Refining a minibinder against a thiol peroxidase

A phenylalanine on a surface helix marks the site considered here on the thiol peroxidase of Chlorobaculum tepidum. The site also includes several leucines and a scattering of charged side chains.

Target sequence: MIMATITLKGNSIHTAGELPAVGSQLPAFTLVKSDLSEVSPADFAGKKLVLNIFPSLDTAVCAASVRRFNKEAGERGDAVVLCISADLPFAQGRFCTTEGLDNVVPLSVYRSPEFGLDYGLTITDGPLKGLLSRAVIVTDASGKVLYAEQVPEIVQEPDYDKALAALA

Starting minibinder, 83 residues: GSGKTYTILGFTMDSPRQLRYFLRLQEMQARLLRLIIRVFGAEADASDDELARADRAQNRKDKRWLREIERAIRKARRELRAA

Modelled complex:
């Protein structure tokens, strides 16, 4: 079993595996929107994707990342920002409305435990066990992975400059 | 049929079945939020650094949000008892 080691405030924790490789096709998913409908990669055909993945919307780093990607990637007409966590659909919709974030699509994994396993993102030990680790994946319009970042510390922001450069 | 609807936290449900589903999701979110408050709030100390201030501010926001969810849960339970 290949596991990744990351930290939560400096303490080692582990994930279920490795992120999808750069150059590979994004693994399939079916995730839940805030209105309880389901989406898959086919629903975004022809768009570059930014998968902004995190443990919960209710952490400081997550809120910062959603605001940054909403502004920097979500306003581009050729890209869709997917904000993916174990938060439940209604909480995700409330977050976007309250924060005035119109350019991101919040998605819940609550019906799809396989997502975290297929993407190597599920935290397997420690107090956040079962939640998704922090990661950013960027794809081209065909779903080919251009950028994949496993953030090494849960309370650390992703590298926005590298992620956004991959959208170029 | 009665056509009664339920509006809680800005979401409208058309039946007791939908309201029960809404309630279950709110209970799950409350549990998740309590976990986040415990894990990320445990290191709120007397430090004045930027990270500690951000953690304290987020923790206060999370606690306010938890109160809103708990009110929604109570309202949903009352509506279900009346249904």
């Amino acid at each position: 079993m290949i596991m990744a080691t990351i930290t939560l405030k400096g303490n080692s924790i582990h994930t279920a595996g490795e992120l999808p490789a750069v150059g590979s096709q994004l693994p399939a998913f079916t995730l839940v929107k805030s209105d309880l409908s389901e989406v898959s990669p086919a629903d975004f055909a022809g768009k570059k994707l930014v998968l902004n993945i995190f443990p919960s919307l209710d952490t400081a780093v997550c809120a910062a990342s959603v605001r940054r990607f909403n502004k920097e990637a979500g306003e581009r007409g050729d890209a869709v920002v997917l904000c993916i966590s174990a938060d439940l659909p209604f909480a995700q919709g409330r977050f976007c409305t309250t924060e005035g974030l119109d350019n991101v699509v919040p998605l819940s994994v609550y019906r799809s435990p396989e997502f975290g396993l297929d993407y190597g993102l599920t935290i397997t030990d420690g107090p956040l066990k079962g939640l998704l680790s922090r990661a950013v994946i960027v794809t081209d319009a065909s779903g080919k992975v251009l950028y994949a970042e496993q953030v090494p510390e849960i309370v650390q922001e992703p590298d926005y400059d590298k992620a956004l450069a991959a959208l170029a | 049929g009665s056509g009664k609807t339920y509006t809680i936290l800005g979401f409208t449900m058309d039946s007791p079945r939908q309201l029960r589903y809404f309630l279950r999701l709110q209970e799950m979110q409350a549990r998740l939020l309590r976990l986040i408050i415990r894990v990320f709030g445990a290191e709120a100390d007397a430090s004045d650094d930027e990270l500690a201030r951000a953690d304290r501010a987020q923790n206060r926001k999370d606690k306010r949000w938890l109160r809103e969810i708990e009110r929604a849960i109570r309202k949903a339970r009352r509506e279900l008892r009346a249904a």

All structures and shifts in binding described here are computed predictions, and none has been checked by measurement.

The binder's first helix runs from the target's Phe90, across Leu88 and Asp87, to Leu8 and Leu128. Its second helix faces the target's Asp58 loop and Arg94. Each step mutates the best design so far, and its mutations are carried forward only if the prediction improves.

Step 1 makes p.Gln58Asn and p.Trp65Lys in the second helix. Binder Gln58 rests against target Asp58, Thr59 and Ala60, and Trp65 against target Arg94. Predicted affinity rises, and both mutations are kept. Asn58 hydrogen-bonds to the backbone of target Asp58, while Lys65 forms a salt bridge with its carboxylate. Binder Leu9 and Phe11 take over the packing against Arg94. Giving the aspartate polar partners probably helps, though the two mutations cannot be judged separately here.

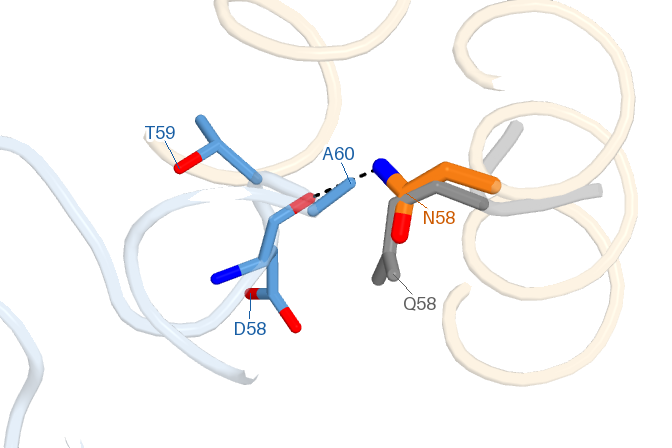
Binder p.Gln58Asn beside target Asp58, Thr59 and Ala60, with the old side chain gray, the new one orange and target residues blue. In every panel, a dashed line is a polar contact in that particular model; the description keeps to bonds found in a majority of the models.

Step 2 combines p.Gln26Asn and p.Glu43Asp in the first helix with p.Glu68Tyr in the second. Gln26 grazes target Phe90, while Glu43 and Glu68 form salt bridges with target Lys9 and Arg94, respectively. Predicted binding is about the same, so nothing is kept. Asp43 preserves its bridge, and Tyr68 lies against Arg94, perhaps replacing the charge pair with comparable packing.

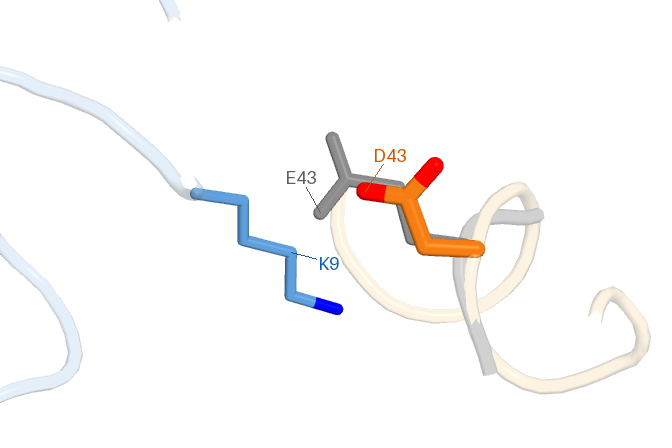
Binder p.Glu43Asp beside target Lys9.

Step 3 introduces p.Leu9Tyr in a loop and p.Leu35Thr and p.Phe40Glu in the first helix. Leu9 touches target Arg94, Leu35 brushes target Pro127 and Leu131, and Phe40 sits among target Leu8, Lys9, Thr59 and Leu128. Predicted affinity falls. Tyr9 and Glu40 both make hydrogen bonds, but position 40 loses its leucine contacts, and the salt bridges to target Lys9 disappear. Placing a carboxylate in a largely hydrophobic patch is a likely cost.

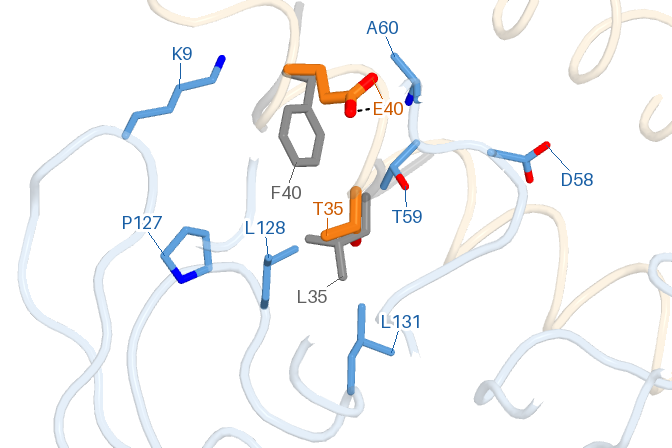
Binder p.Phe40Glu and p.Leu35Thr near target Lys9, Thr59, Ala60, Pro127 and Leu128.

Step 4 tries p.Leu51Glu and p.Asp55Ile in the second helix. Leu51 only just reaches target Val155, and Asp55 pairs with target Lys9. Predicted affinity holds steady, and the mutations are dropped. Neither new residue keeps a lasting contact, which suggests that this salt bridge is dispensable, as exposed charge pairs often are.

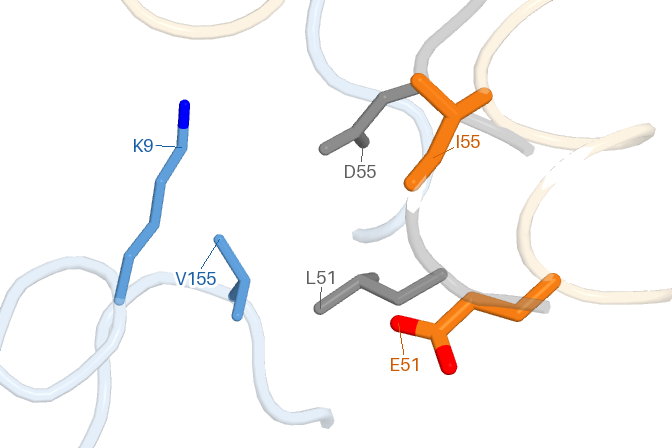
Binder p.Asp55Ile and p.Leu51Glu with target Lys9 and Val155.

Step 5 pairs p.Tyr21Leu with p.Asn58Val. Tyr21, in the first helix, touches target Leu36 and hydrogen-bonds to target Tyr110 and Arg111, while Asn58 bonds to the target's Asp58 backbone. Predicted binding is essentially unchanged. Both replacements give up the hydrogen bonds but retain the packing, so those bonds may offer little advantage over bonds to water.

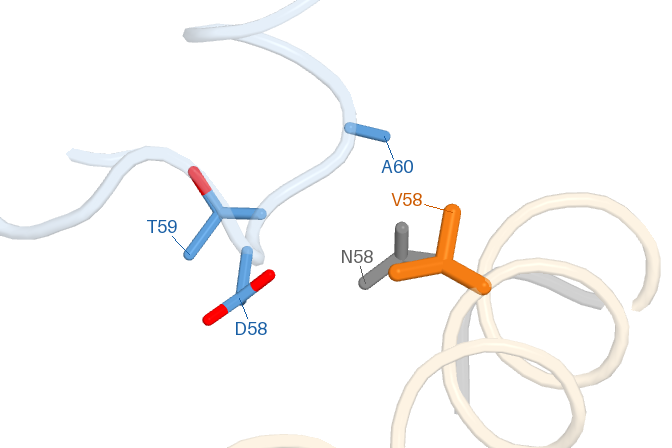
Binder p.Asn58Val against target Asp58, Thr59 and Ala60.

Step 6 brings p.Leu9Glu, p.Leu25Tyr and p.Lys65Tyr. Leu9 meets target Arg94, Leu25 in the first helix nestles among target Leu88, Phe90 and Tyr110, and Lys65 bridges to target Asp58. Predicted binding is far weaker. Glu9 finds no stable partner, and Tyr65 trades the bridge for contact with target Ala91 and Arg94. Tyr25 hydrogen-bonds to target Tyr110, but binder Tyr21 loses its own bond there and its contact with target Leu36. Crowding and the lost charge pair may both contribute.

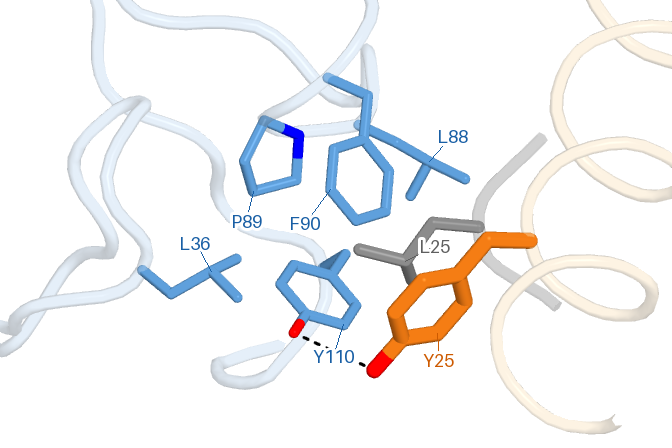
Binder p.Leu25Tyr among target Leu36, Leu88, Pro89, Phe90 and Tyr110.

Step 7 makes p.Asp14Gly, p.Leu51Gln and p.Asn58Gln. Asp14, in a loop, has no regular target contact, Leu51 skims target Val155, and Asn58 bonds to the target's backbone. There is little change in predicted affinity. Gly14 and Gln51 stay clear of the target, and Gln58 lies along the Asp58 loop without the hydrogen bond, again suggesting that packing suffices there.

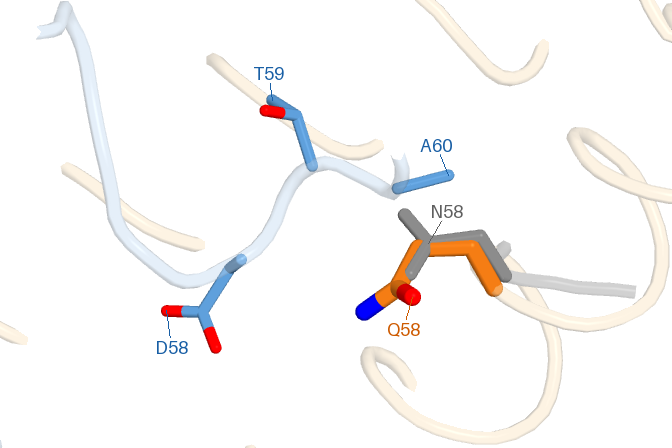
Binder p.Asn58Gln beside target Asp58, Thr59 and Ala60.

Step 8 combines p.Asn58Gln, p.Lys65His and p.Glu68Lys. Asn58 and Lys65 engage target Asp58, and Glu68 pairs with target Arg94. The set is predicted to diminish binding. His65 turns to Arg94, which loses contact with binder Leu9 and Phe11, and Lys68 has no steady partner. Since Gln58 is tolerated in step 7, the mutations that remove salt bridges are the likelier cause.

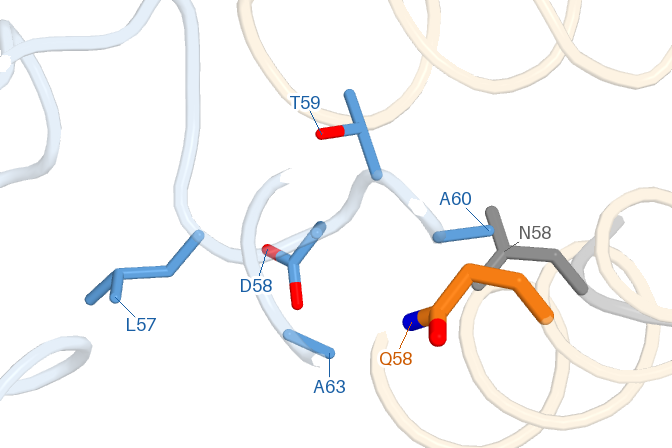
Binder p.Asn58Gln with target Leu57, Asp58, Thr59, Ala60 and Ala63.

Step 9 tests p.Leu9Tyr, p.Asn58Met and p.Glu68Gln. Leu9 and Glu68 both contact target Arg94, while Asn58 bonds to the target's Asp58 backbone. Predicted affinity falls slightly. Tyr9 adds a backbone hydrogen bond with Arg94 and Met58 packs along the loop, but Gln68 disengages, and binder Gln29 loses some contact with target Asp58 and Asp87. Small losses seem to outweigh the gain.

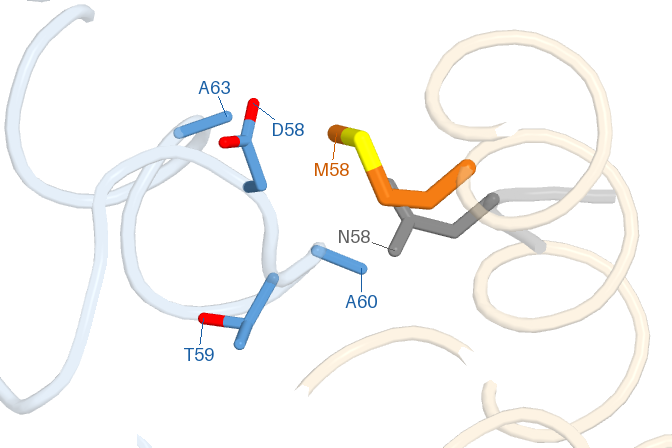
Binder p.Asn58Met with target Asp58, Thr59, Ala60 and Ala63.

Step 10 applies p.Leu51Ala and p.Asp55Val, replacing the light touch on target Val155 and a salt bridge to target Lys9. Predicted binding stays level. Neither new side chain holds on to the target, which supports the inference from step 4 that these positions contribute little.

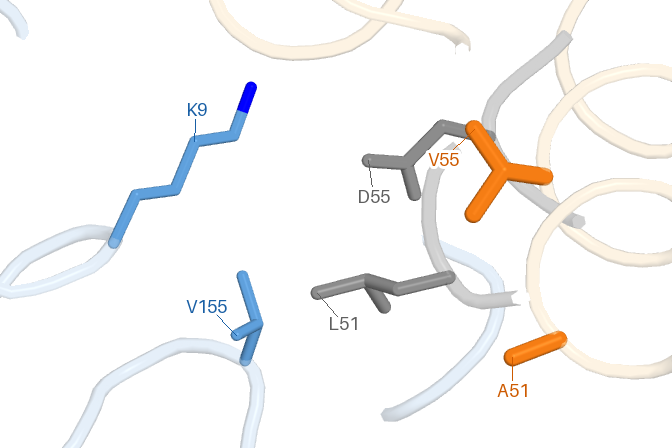
Binder p.Asp55Val and p.Leu51Ala with target Lys9 and Val155.

Step 11 makes p.Phe22Met, p.Leu51Val and p.Lys65Trp. Phe22, in the first helix, leans on target Phe90, Leu51 grazes target Val155, and Lys65 pairs with target Asp58. Predicted binding is weaker. Met22 still reaches Phe90, while Trp65 returns to target Arg94 in place of binder Leu9 and Phe11. Losing the lysine's bridge would fit steps 1, 6 and 8, although removing the ring at position 22 may also matter.

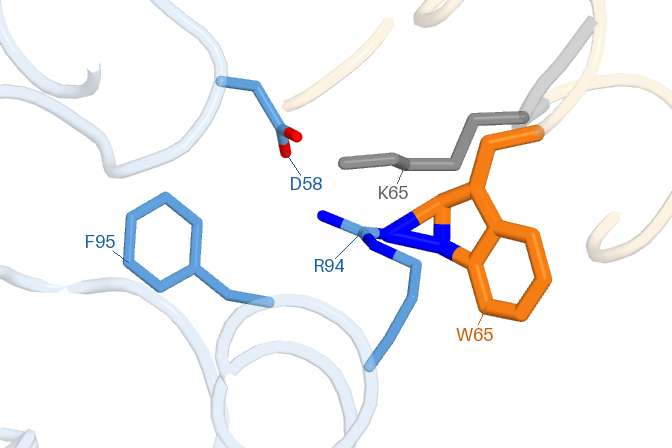
Binder p.Lys65Trp near target Asp58, Arg94 and Phe95.

Step 12, still built on the step 1 design, introduces p.Phe11Tyr, p.Glu43Leu and p.Asp62Asn. Phe11, on a strand, touches target Phe90 and Arg94, Glu43 pairs with target Lys9, and Asp62 in the second helix sits close to the like-charged target Asp58. Predicted affinity rises slightly, making this the best design so far. Tyr11 keeps its packing and hydrogen-bonds to the backbone of both its partners. Leu43 rests on target Leu8 and Lys9, and Asn62 bonds to the Asp58 backbone. Relieved repulsion and added contacts are both plausible reasons, and no single mutation can take the credit.

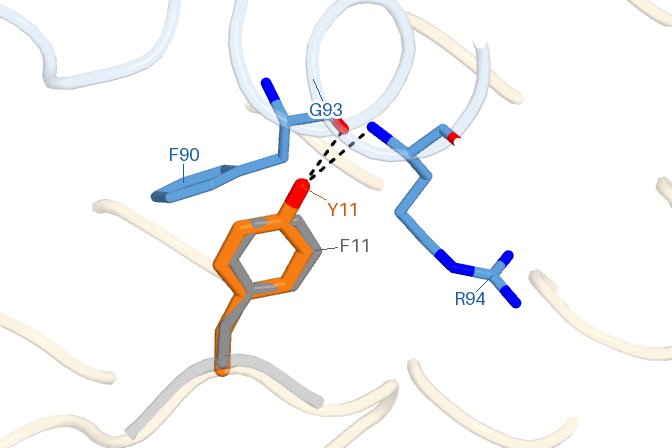
Binder p.Phe11Tyr beside target Phe90, Gly93 and Arg94.

Step 13 pairs p.Leu32Asn with p.Asn62His. Leu32, midway along the first helix, lies against target Asp87 and Leu131, and Asn62 bonds to the target's Asp58 backbone. Predicted affinity falls sharply. The binder can no longer be placed reliably, so contacts cannot explain the result. Burying a polar amide where a leucine sat could be costly, as could fitting a ring at position 62.

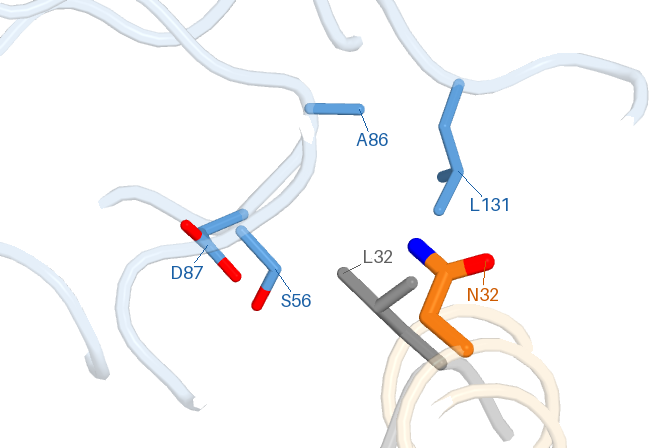
Binder p.Leu32Asn with target Ser56, Ala86, Asp87 and Leu131.

Step 14 tries p.Leu43Gln and p.Asn62Lys. Leu43 contacts target Leu8 and Lys9, and Asn62 holds the backbone of target Asp58. The pair is predicted to diminish binding. Gln43 reaches only Lys9. Lys62 touches Asp58 without forming a salt bridge, and the backbone bonds from binder positions 58 and 62 both vanish. An opposite charge apparently does not ensure a good fit, though the lost leucine contact may share the blame.

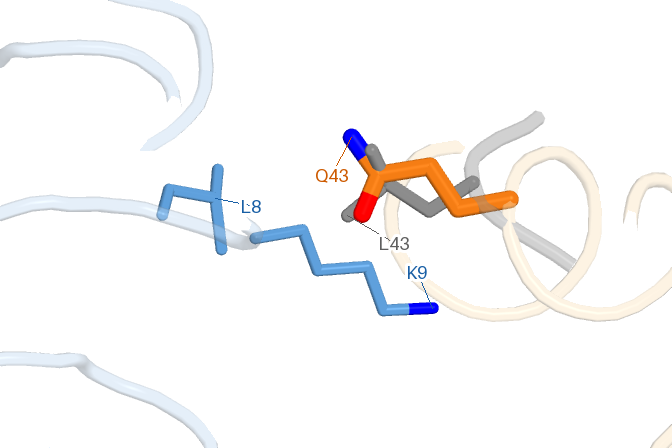
Binder p.Leu43Gln beside target Leu8 and Lys9.

Step 15 makes p.Lys4Arg, p.Gln26Glu and p.Lys75Arg. Lys4, in a loop, and Lys75, in the second helix, have no lasting target contact, while Gln26 brushes target Phe90. These mutations are predicted to boost binding slightly, and all are kept. The new arginines stay off the interface, and Glu26 takes over from binder Glu68 in bridging to target Arg94. That exchange is the most visible explanation, but it is not tested alone.

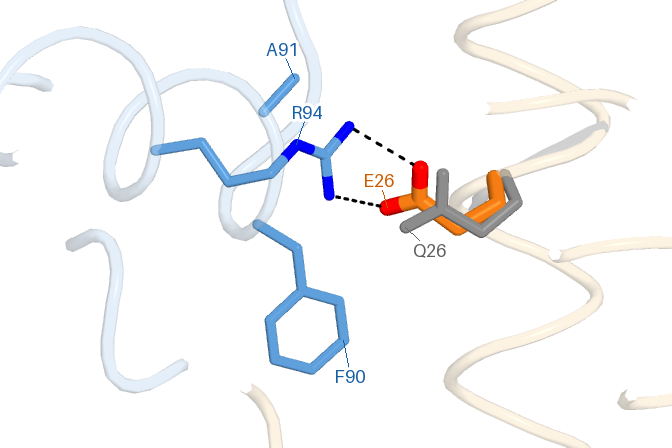
Binder p.Gln26Glu near target Phe90, Ala91 and Arg94.

Step 16 combines p.Tyr11Trp, p.Leu32Asn and p.Phe40Met. Tyr11 bonds to the target backbone at Phe90 and Arg94, Leu32 meets target Asp87 and Leu131, and Phe40 covers target Leu8, Thr59 and Leu128. Predicted binding is weaker. Trp11 retains only packing against Phe90, Asn32 exchanges its packing for a bond to the target's Ala86 backbone, and Met40 merely skims target Lys9. The new bond probably cannot repay so much lost contact.

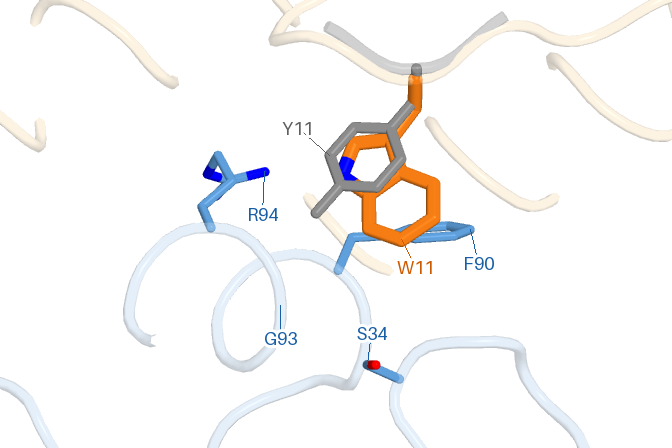
Binder p.Tyr11Trp with target Ser34, Phe90, Gly93 and Arg94.

Step 17 introduces p.Phe22Leu, p.Val39Trp and p.Phe40Glu in the first helix. Phe22 touches target Phe90, Val39 lies on target Pro127 and Leu128, and Phe40 occupies the adjoining leucine patch. Predicted affinity falls steeply, and no trustworthy bound arrangement emerges. Without contacts the cause is uncertain, but a charge at position 40 echoes step 3, and tryptophan may be too bulky at position 39.

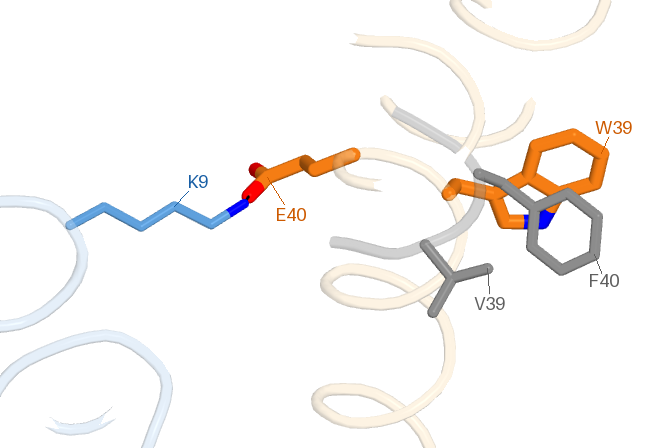
Binder p.Phe40Glu and p.Val39Trp near target Lys9, with the old binder laid onto the new pose.

The best design overall comes from step 15, and its predicted binding is far stronger than that of the start, with a confidently modelled interface. It carries p.Gln58Asn and p.Trp65Lys from step 1, p.Phe11Tyr, p.Glu43Leu and p.Asp62Asn from step 12, and p.Lys4Arg, p.Gln26Glu and p.Lys75Arg from step 15.

Final sequence: GSGRTYTILGYTMDSPRQLRYFLRLEEMQARLLRLIIRVFGALADASDDELARADRANNRKNKRKLREIERAIRRARRELRAA

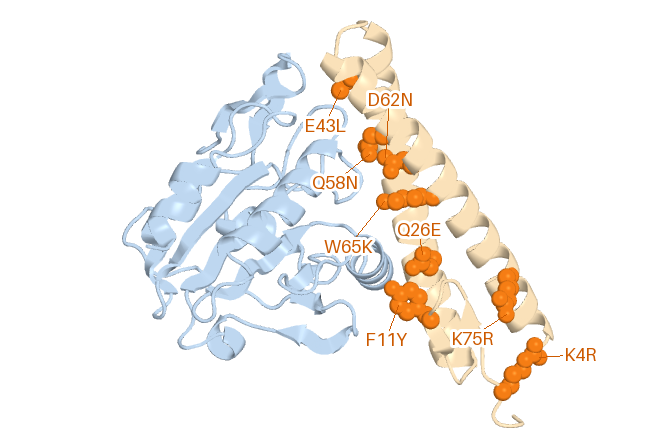
The final complex, with the target pale blue, the binder pale orange and side chains that differ from the start as orange spheres.

The predictions favor a binder with a hydrophobic face along its first helix: Phe22 and Leu25 by target Phe90, Leu32 on target Leu131, and Val39, Phe40 and Leu43 over target Leu128 and Leu8. Binder Met28, Gln29, Leu33 and Ile36 also line the interface, but are never varied. Around this core, the favored polar partners are Lys65 and a neutral Asn62 for target Asp58, Tyr11 for the target backbone at Phe90 and Arg94, and a glutamate for the Arg94 side chain. Binder positions 51, 55 and 58 appear tolerant.

The predictions disfavor polar or charged residues at binder positions 32 and 40, larger rings at 11, 25 and 39, histidine or lysine at 62, and loss of Lys65. Because the mutations always come in groups, the best-supported preferences are the recurring ones: keep Leu32, Phe40 and Lys65.